# A minibinder for MinC: side chains along a strand and a helix

The target was the probable septum site-determining protein MinC from Oceanospirillaceae, possibly a single domain of it: MKSAAIVMKTGLVPLTTISLRTSSAETLNQELEQRRKEAPALFAGLPCLLDLDGLDPQEARLESLVGLLRQNGLAPVGVRNLHESWQSQCRDLQLADFGQASSRDADTDNTPPPRSVRVYQGNVRSGQQVFWDGDLIIHGMVSAGAEVLAGGDIQIMGALRGRALAGIKGDLQAIVSCLQFDAELVAIAGQYQLFDGQHECKGQAVVIQLQDDQLTLNGDA

The starting binder had this sequence: SDEERFRANGRDVTLRIRRREPDRYDVRVRIRRGDRRRTVEVRFEPDRDRPGRGSFPILADDPSDDSSLGDHEMFTVIADVIRRLQ

Predicted complex (target, then binder):
């Protein structure tokens, strides 16, 4: 049997997707230069996809955007959400069109996510950690030195004396609640607050959420 | 030389903390299980004016084939780093 000169196999190759949130060459270059200085290894020929959703093709040429990325050491191999008026430029740049991908993360914030709730029965003791990728209900207390972590909301049907980190994958709408507040640390998404035990809400039932990029505690007055 | 290595939940974790400013720290967390790895770079920005508050934006997240690999370990480390930066 003759061996084939070409063998085709389908596999999975992870690629970084870069979403451009502005067409301003000045802004993009400034941010790319800053990120390159902070993490130069990432910008040494990184193969990537460009997500063009939300850009106005009348404000920039695709060639210019791609040029800025290449100047900073990135290697664009394709695009997503390509606007029709850029199709000829995309062909000329020899970029693959990966088709439309919904930017539904922002647009679907009003759509309820699939419910994925874990109920933990009992106390979370010092040195223990409870993690769940969705919403987490603690039917008990969270002791000092204990941690509870969730991708979504955390509801503690008892005292919070330890640490609670909600919305850890970036859900800015996540909430932490407890019946008796005495936490060491609360974080929601990328914002955190440490407590020294003297907070005005100590001992109260509280709901904690982000307002204006800051943690806000609402007690039961 | 400025890296810490430890095991957590059966995975190898490498942690590097570099202070850039009095109120800015660059943290790299690398999680490995067998041939799979995940690298996350986080910038911790304690609030200059409000001690005990701050932010930790994620600068880069290079996940493995399994996008949930090491979520638990990563955020446990983030909580630990917050305590260290007191």
């Amino acid at each position: 049997m003759k061996s084939a000169a070409i063998v085709m196999k389908t596999g999975l190759v992870p690629l970084t997707t870069i979403s451009l949130r502005t067409s301003s060459a000045e802004t993009l270059n400034q941010e790319l230069e800053q990120r390159r200085k902070e993490a130069p290894a990432l910008f040494a020929g990184l193969p990537c996809l460009l997500d063009l959703d939300g850009l106005d093709p009348q404000e920039a040429r695709l060639e210019s955007l791609v040029g800025l990325l290449r100047q900073n050491g990135l290697a664009p191999v394709g695009v997503r959400n390509l606007h029709e008026s850029w199709q000829s430029q995309c062909r000329d740049l020899q970029l693959a069109d990966f088709g439309q991908a919904s930017s539904r993360d922002a647009d679907t914030d009003n759509t309820p996510p699939p419910r994925s709730v874990r109920v933990y029965q009992g106390n979370v003791r010092s040195g223990q950690q409870v993690f769940w990728d969705g919403d987490l209900i603690i039917h008990g207390m969270v002791s000092a030195g204990a941690e509870v972590l969730a991708g979504g909301d955390i509801q503690i049907m008892g005292a919070l004396r330890g640490r609670a980190l909600a919305g850890i994958k970036g859900d800015l709408q996540a909430i932490v609640s407890c019946l008796q507040f005495d936490a060491e640390l609360v974080a929601i998404a990328g914002q955190y607050q440490l407590f020294d035990g003297q907070h005005e809400c100590k001992g109260q039932a509280v709901v904690i959420q982000l307002q204006d990029d800051q943690l806000t505690l609402n007690g039961d007055a | 030389s400025d890296e810490e290595r430890f095991r957590a939940n059966g995975r190898d974790v490498t942690l590097r903390i570099r202070r850039r400013e009095p109120d800015r720290y660059d943290v790299r967390v690398r999680i490995r299980r067998g041939d799979r790895r995940r690298t996350v770079e986080v910038r911790f920005e304690p609030d200059r004016d409000r001690p005990g508050r701050g932010s930790f934006p994620i600068l880069a997240d290079d996940p493995s084939d399994d996008s949930s690999l090491g979520d638990h370990e990563m955020f446990t480390v983030i909580a630990d780093v917050i305590r260290r930066l007191q």

The site lay mostly on target strands. Binder residues Gly52, Gly54 and Phe56 formed backbone hydrogen bonds with the target's Leu194, Tyr192 and Gly190, while the binder's helix lay across Gln129, Phe131, Glu147, Arg163, Leu165 and Ile168. Throughout, residues numbered up to 86 belong to the binder, and those above 100 to the target.

All structures were computer models, and the effects on binding were predicted by scoring them, not measured. Each step was compared with the current lead, initially the starting design.

## The helix and the neighboring strands

Step 1 combined Arg43→Tyr and Phe75→Trp. Arg43 had no stable target contact, and Phe75, on the helix, packed against Ile168. The variant ranked lower. Tyr43 made no lasting contact either, while Trp75 kept the packing and added a hydrogen bond to the Ile168 backbone. The Arg83–Glu147 salt bridge disappeared, so the larger ring may have disturbed the seating of the helix.

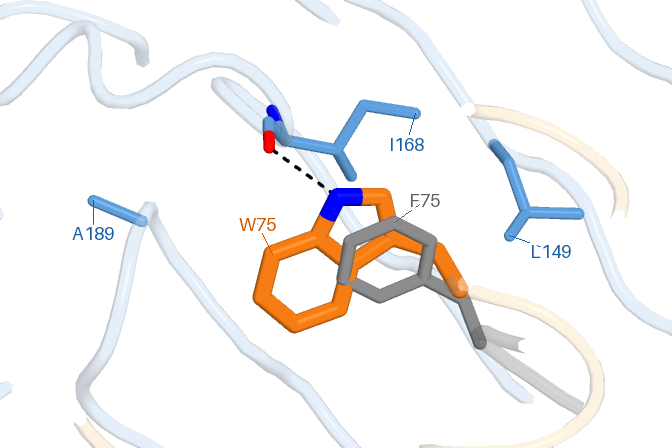
Phe75→Trp near Leu149, Ile168 and Ala189, with the old side chain gray, the new one orange and target residues blue. Each close-up shows one of several predicted models, with close polar atoms joined by dashes; the text goes by what most predictions agree on, which may be fewer bonds.

Step 2 paired Phe75→Leu, at the Ile168 contact, with Ile82→Gln, where isoleucine packed against Leu185, Tyr192 and Leu194. Predicted affinity was lower. In a shifted pose, Leu75 touched Phe131, Ile168 and Lys169, but Gln82 left the hydrophobic cluster to hydrogen-bond with Arg163. The Phe56–Ala189 and Ala79–Leu165 contacts also went. A polar amide was probably a poor substitute in that nonpolar patch.

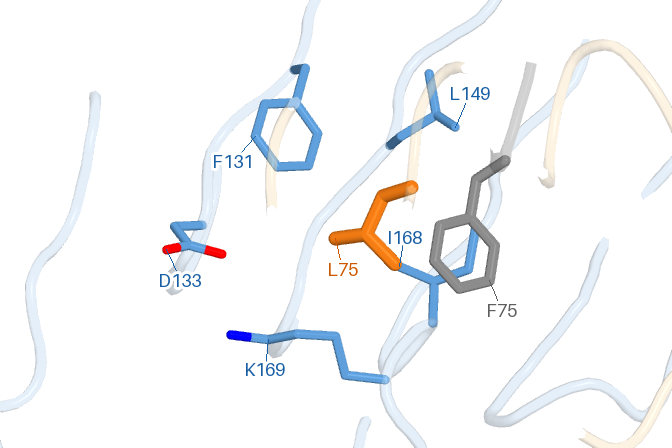
Phe75→Leu with Phe131, Ile168 and Lys169.

Step 3 introduced Phe56→Leu, Phe75→Val and Ile82→Phe. Phe56 had packed against Ala187 and the stretch from Ala189 to Tyr192, Phe75 against Ile168, and Ile82 against its cluster. The modelled interaction became far weaker, and no reliable pose emerged. Reshaping three hydrophobic contacts at once may have spoiled the fit.

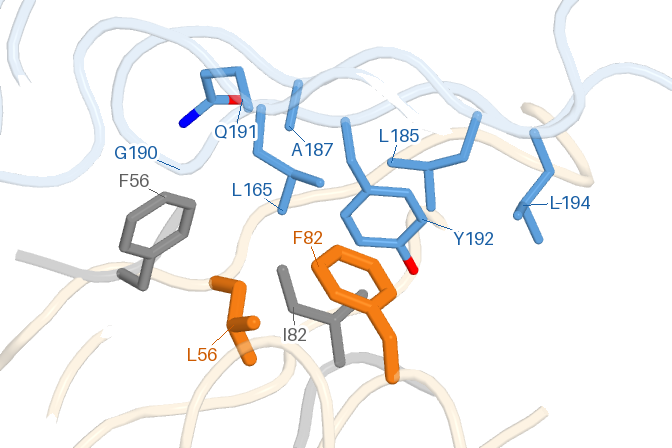
Phe56→Leu and Ile82→Phe with Leu185, Ala187, Tyr192 and Leu194.

Step 4 changed three strand residues with Glu41→Arg, Pro46→Lys and Ser55→Leu. Glu41 had no persistent contact, Pro46 grazed Tyr192, and Ser55 lightly brushed Gly190 to Tyr192. This design ranked far lower and could not be placed with confidence. Such faint contacts did not explain the loss, although the mutations might have distorted the binder's own sheet.

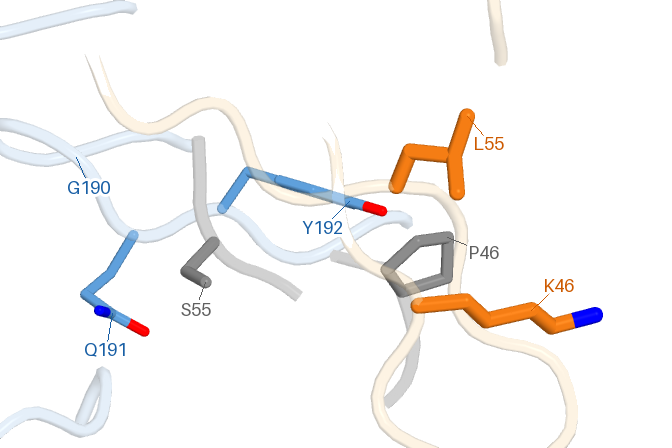
Ser55→Leu and Pro46→Lys overlaid on the earlier pose, beside Gly190, Gln191 and Tyr192.

Step 5 comprised Phe56→Ile, Asp71→Phe and Thr76→Met. Phe56 covered the surface around Gly190, Asp71 formed a salt bridge with Lys169, and Thr76 hydrogen-bonded to Gln129. Predicted affinity was about the same. The pose moved, with Ile56 keeping the backbone bond and Tyr192 packing, Phe71 resting on Lys169, and Met76 reaching Gln129, Phe131 and Leu149. The new packing may have offset lost contacts, including those of Ala79 and Arg83.

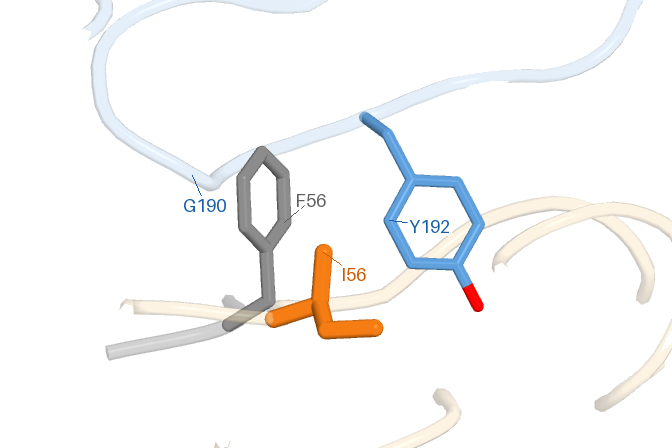
Phe56→Ile beside Gly190 and Tyr192.

Step 6 brought together Glu41→Met, away from the target, Arg53→His, at a hydrogen bond to Gln193, and Phe75→Gln, at Ile168. The variant underperformed in silico. Although the pose shifted, His53 preserved the Gln193 contacts and Met41 stayed clear. Gln75 still packed on Ile168 and bonded to its backbone. Losing the aromatic ring was a plausible cause, but it was not tested separately.

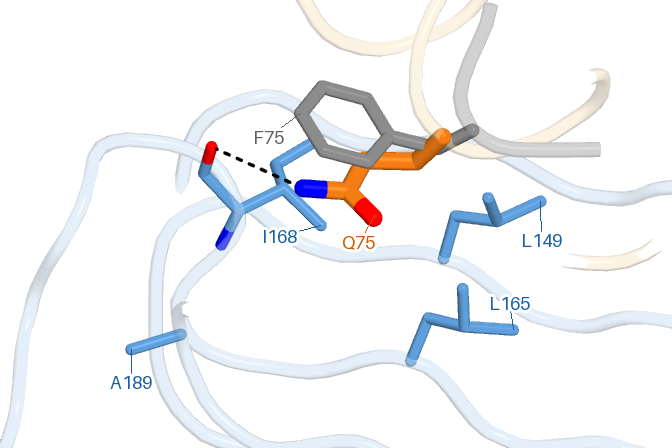
Phe75→Gln among Leu149, Leu165, Ile168 and Ala189.

## The margins of the strand pairing

Step 7 made the single mutation Gln86→His at the binder's C-terminus, which leaned on Leu194. The ranking hardly moved. His86 retained that contact and added packing and a hydrogen bond with Tyr192. A chain end is often mobile, which could explain why these additions counted for so little.

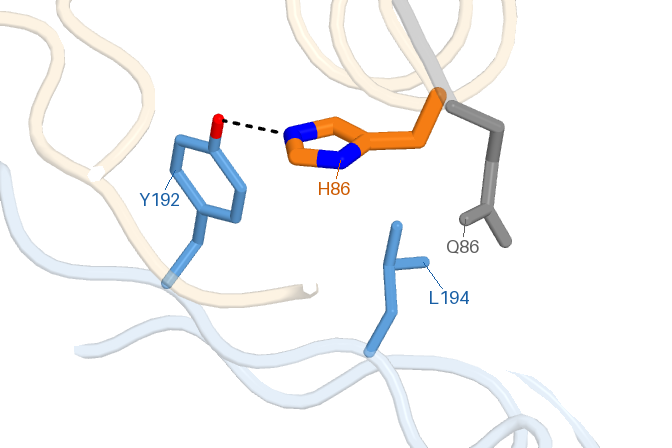
Gln86→His with Tyr192 and Leu194.

Step 8 joined Glu41→Leu, at a position without stable contacts, to Phe56→Thr, which removed the ring spanning Ala187 to Tyr192. The design was comparable by the score. Thr56 kept the backbone bond to Gly190, added another hydrogen bond to that backbone, and packed on Tyr192. The pose shifted and the Arg83–Glu147 bridge was lost. As in step 5, the backbone pairing seemed able to survive without a large ring.

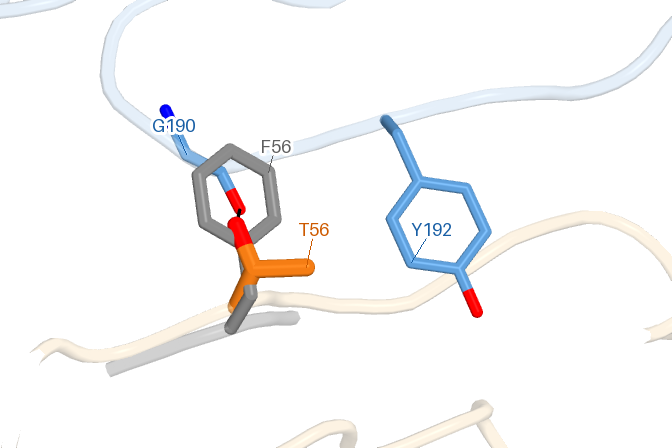
Phe56→Thr beside Gly190 and Tyr192.

Step 9 tested Glu41→Ile alone, replacing a glutamate that did not engage the target. The modelled interaction was essentially unchanged. Ile41 also made no steady contact, despite some movement of the pose, so the acidic group appeared dispensable. The starting design was still the current lead.

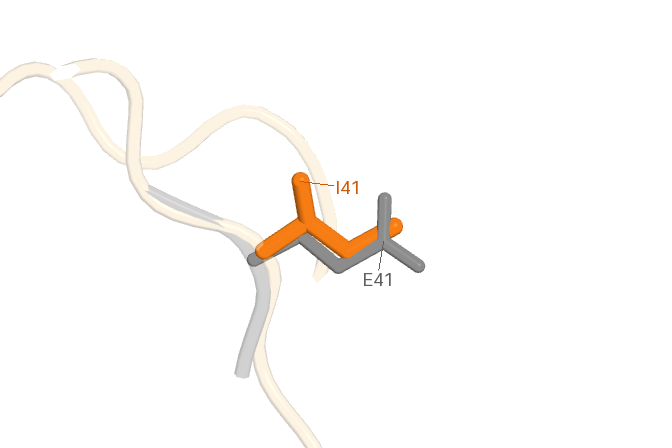
Glu41→Ile, with no target residue close enough to draw.

Step 10 was Arg50→Asn, in the loop before the pairing strand, where arginine hydrogen-bonded to Gln214. It ranked higher and became the current lead. Asn50 had no stable contact, but the binder settled differently: Thr76 gained a hydrogen bond and packing with Glu147, and Asp80 formed a salt bridge with Arg163. Asp71 no longer sat near the like-charged Asp133 or packed on Lys169, and Phe56 left Ala189. The benefit probably came indirectly, through this repositioning.

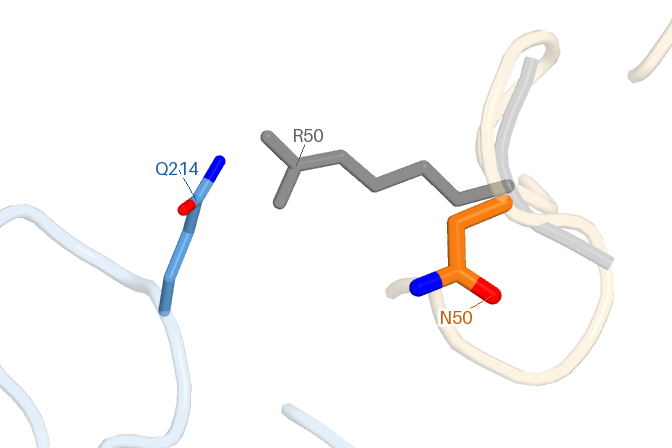
Arg50→Asn near Gln214.

Step 11 introduced Val40→Phe at a strand position with no regular target contact. Predicted affinity stayed level. Phe40 did not engage the target either, so its extra hydrophobic surface presumably had nothing to offer the interface.

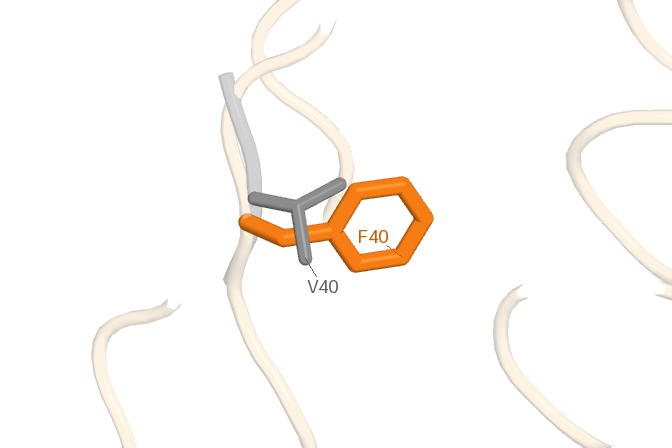
Val40→Phe, with no target residue within drawing range.

Step 12 combined Gly54→Thr and Phe56→Ile. The original residues made backbone bonds to Tyr192 and Gly190, respectively, and Phe56 also supplied packing. The variant was far inferior by the score, with no dependable pose. Because Ile56 had been tolerated in step 5, albeit in another background, suspicion fell on Thr54. A branched side chain in place of glycine might have crowded the paired strands.

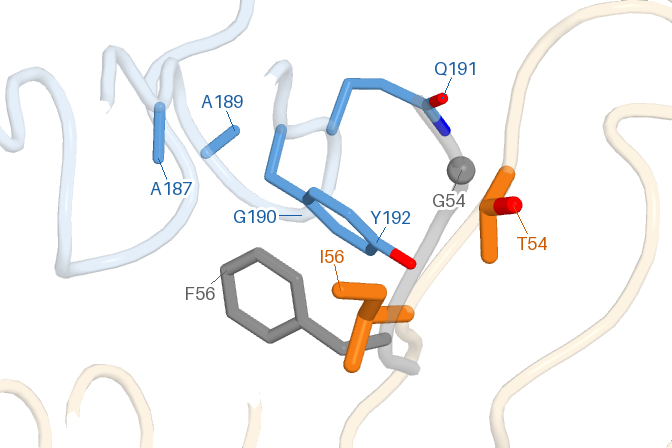
Gly54→Thr and Phe56→Ile overlaid on the earlier pose, near Ala187, Gly190, Gln191 and Tyr192.

Step 13 paired Arg53→Gln, at the Gln193 contact, with Asp66→Glu, in a loop that did not engage the target. The two designs performed alike in silico. Gln53 reproduced the hydrogen bond and packing, Glu66 remained unengaged, and Ile82 picked up packing on Leu185. Gln193 apparently did not require a charged partner.

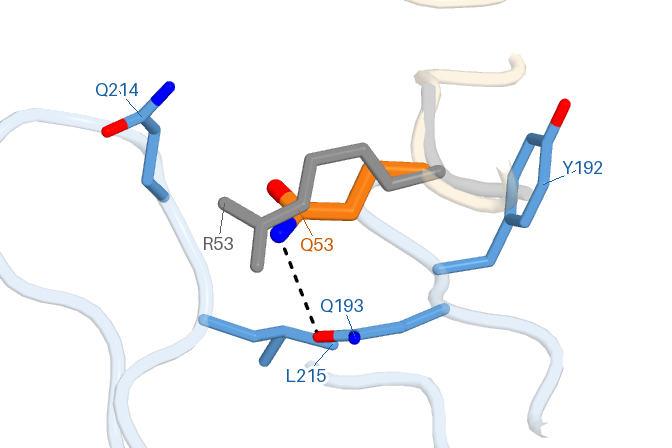
Arg53→Gln with Tyr192, Gln193, Gln214 and Leu215.

## Around Glu147 and along the helix

Step 14 introduced Asn9→Arg, His72→Pro and Met74→Lys. Asn9, in a loop, only skimmed Gln129, His72 packed on Phe131, and Met74 had no stable contact. The modelled interaction grew stronger, and all three were carried forward. In a shifted pose, Arg9 formed a salt bridge with Glu147 and a hydrogen bond to the Gly145 backbone, despite lying near the positive Arg163. Pro72 kept the Phe131 packing, Lys74 stayed unengaged, and Thr76 regained its bond to Gln129. The new charge pair was an appealing explanation, though no variant isolated it.

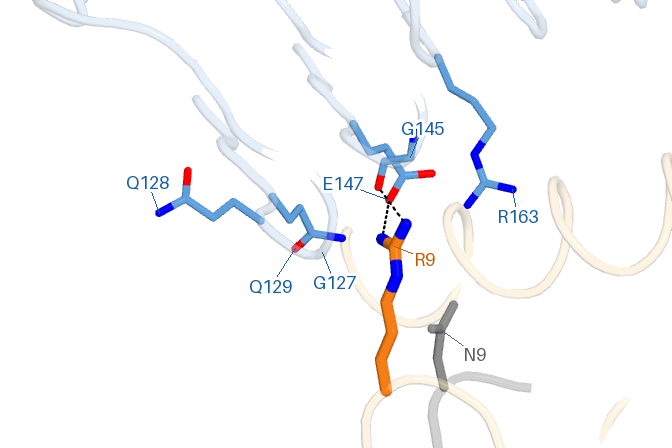
Asn9→Arg with Gly127, Gln129, Gly145, Glu147 and Arg163.

Step 15 combined Glu21→Ala, on a strand without steady target contact, and Thr76→Ser, where threonine hydrogen-bonded to Gln129 and Glu147. This variant outperformed the current lead in silico and replaced it. Ser76 kept the Glu147 bond and gave up the one to Gln129, while its backbone bonded to Arg163. Arg9 gained packing on Glu147. Removing a methyl group may have eased the fit, although Ala21 could also have contributed.

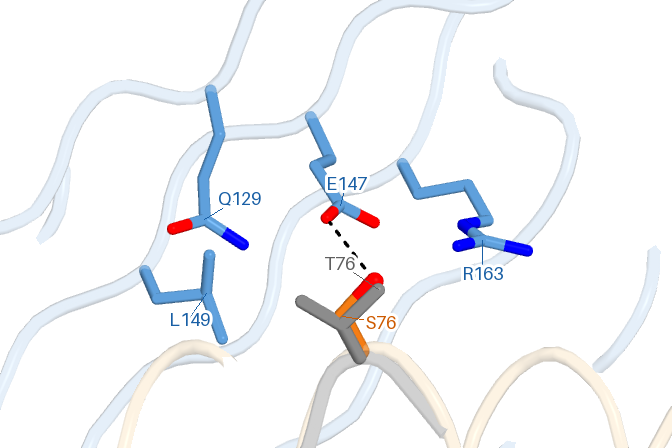
Thr76→Ser with Gln129, Glu147, Leu149 and Arg163.

Step 16 made Pro46→Phe, at the faint Tyr192 contact, and Phe75→Ile, at Ile168. Predicted affinity was much lower. Phe46 still only grazed Tyr192, Ile75 packed on Leu149 and Ile168, and Ile58 reached Lys169 and Ala189, but the Ser76–Arg163 bond vanished. These contacts hardly accounted for so large a drop. Either mutation could have been responsible, since both positions had featured in earlier losses.

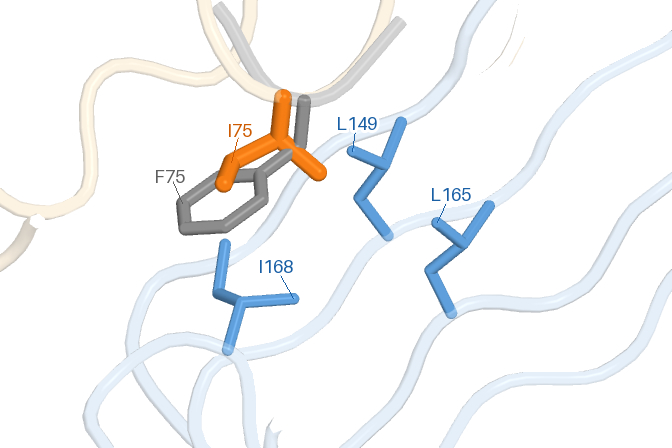
Phe75→Ile among Leu149, Leu165 and Ile168.

Step 17 tested Pro72→Ser. The proline packed on Phe131, and its backbone hydrogen-bonded to Gln129. The variant ranked about equally and was not retained. Ser72 contacted the same two partners, suggesting that proline's rigid ring was not essential.

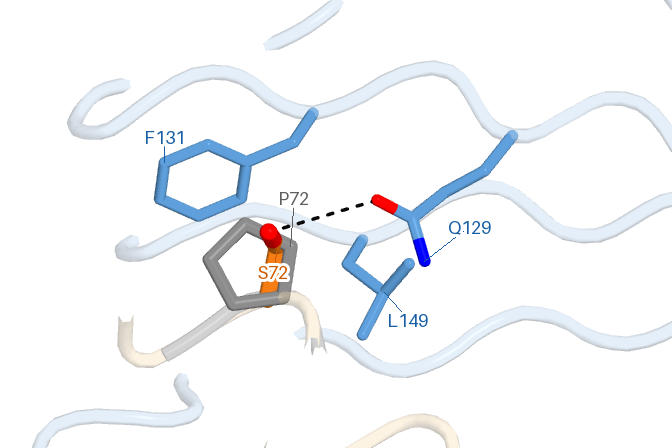
Pro72→Ser with Gln129, Phe131 and Leu149.

Step 18 applied Gln86→Ile to the terminal contact with Leu194. The score did not clearly separate it from the current lead. Ile86 kept that packing, while a Pro51 backbone bond to Tyr192 appeared and the Arg53–Gln193 bond was lost. As with histidine, the terminal side chain seemed to matter little.

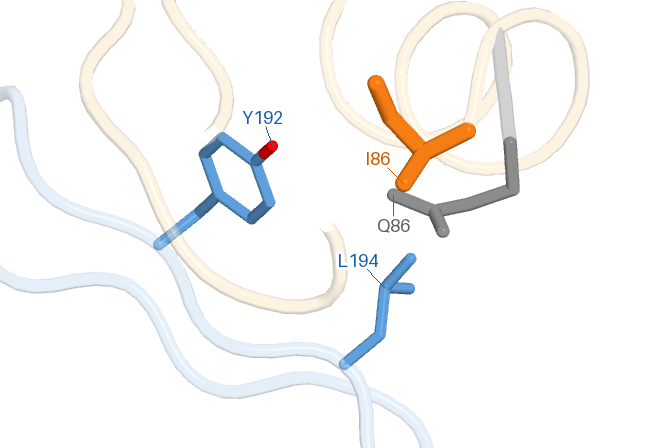
Gln86→Ile with Tyr192 and Leu194.

## What the predictions favor at this site

The best design was that of step 15, carrying Asn9→Arg, Glu21→Ala, Arg50→Asn, His72→Pro, Met74→Lys and Thr76→Ser. It ranked far higher than the start, and its interface was modelled with confidence.

Its sequence was: SDEERFRARGRDVTLRIRRRAPDRYDVRVRIRRGDRRRTVEVRFEPDRDNPGRGSFPILADDPSDDSSLGDPEKFSVIADVIRRLQ

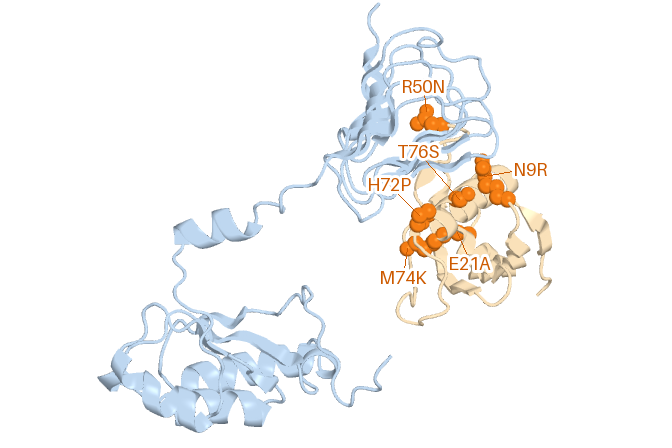
The final complex, with the target pale blue, the binder pale orange and side chains that differ from the start as orange spheres.

The predictions favored intact backbone pairing between binder positions 52, 54 and 56 and the target's Leu194, Tyr192 and Gly190, with glycine the safest choice at 54. They also favored Phe75 against Ile168 and Ile82 against Leu185, Tyr192 and Leu194. Every variant altering either residue ranked lower, although each carried other mutations.

Around the target's Glu147 and Arg163, the preferred arrangement was complementary and polar: Arg9 and a small hydroxyl residue at 76 for the glutamate, and Asp80 for the arginine. At position 50, asparagine was favored over arginine even though it gave up a hydrogen bond. Positions 40, 41, 53, 56, 72 and 86 each accepted at least one substitution with little predicted effect.

The changes to avoid, on this computed evidence, were a branched residue at 54, a polar or bulkier one at 82, and replacement of Phe75 or Pro46. Extra contacts alone did not reliably raise predicted affinity.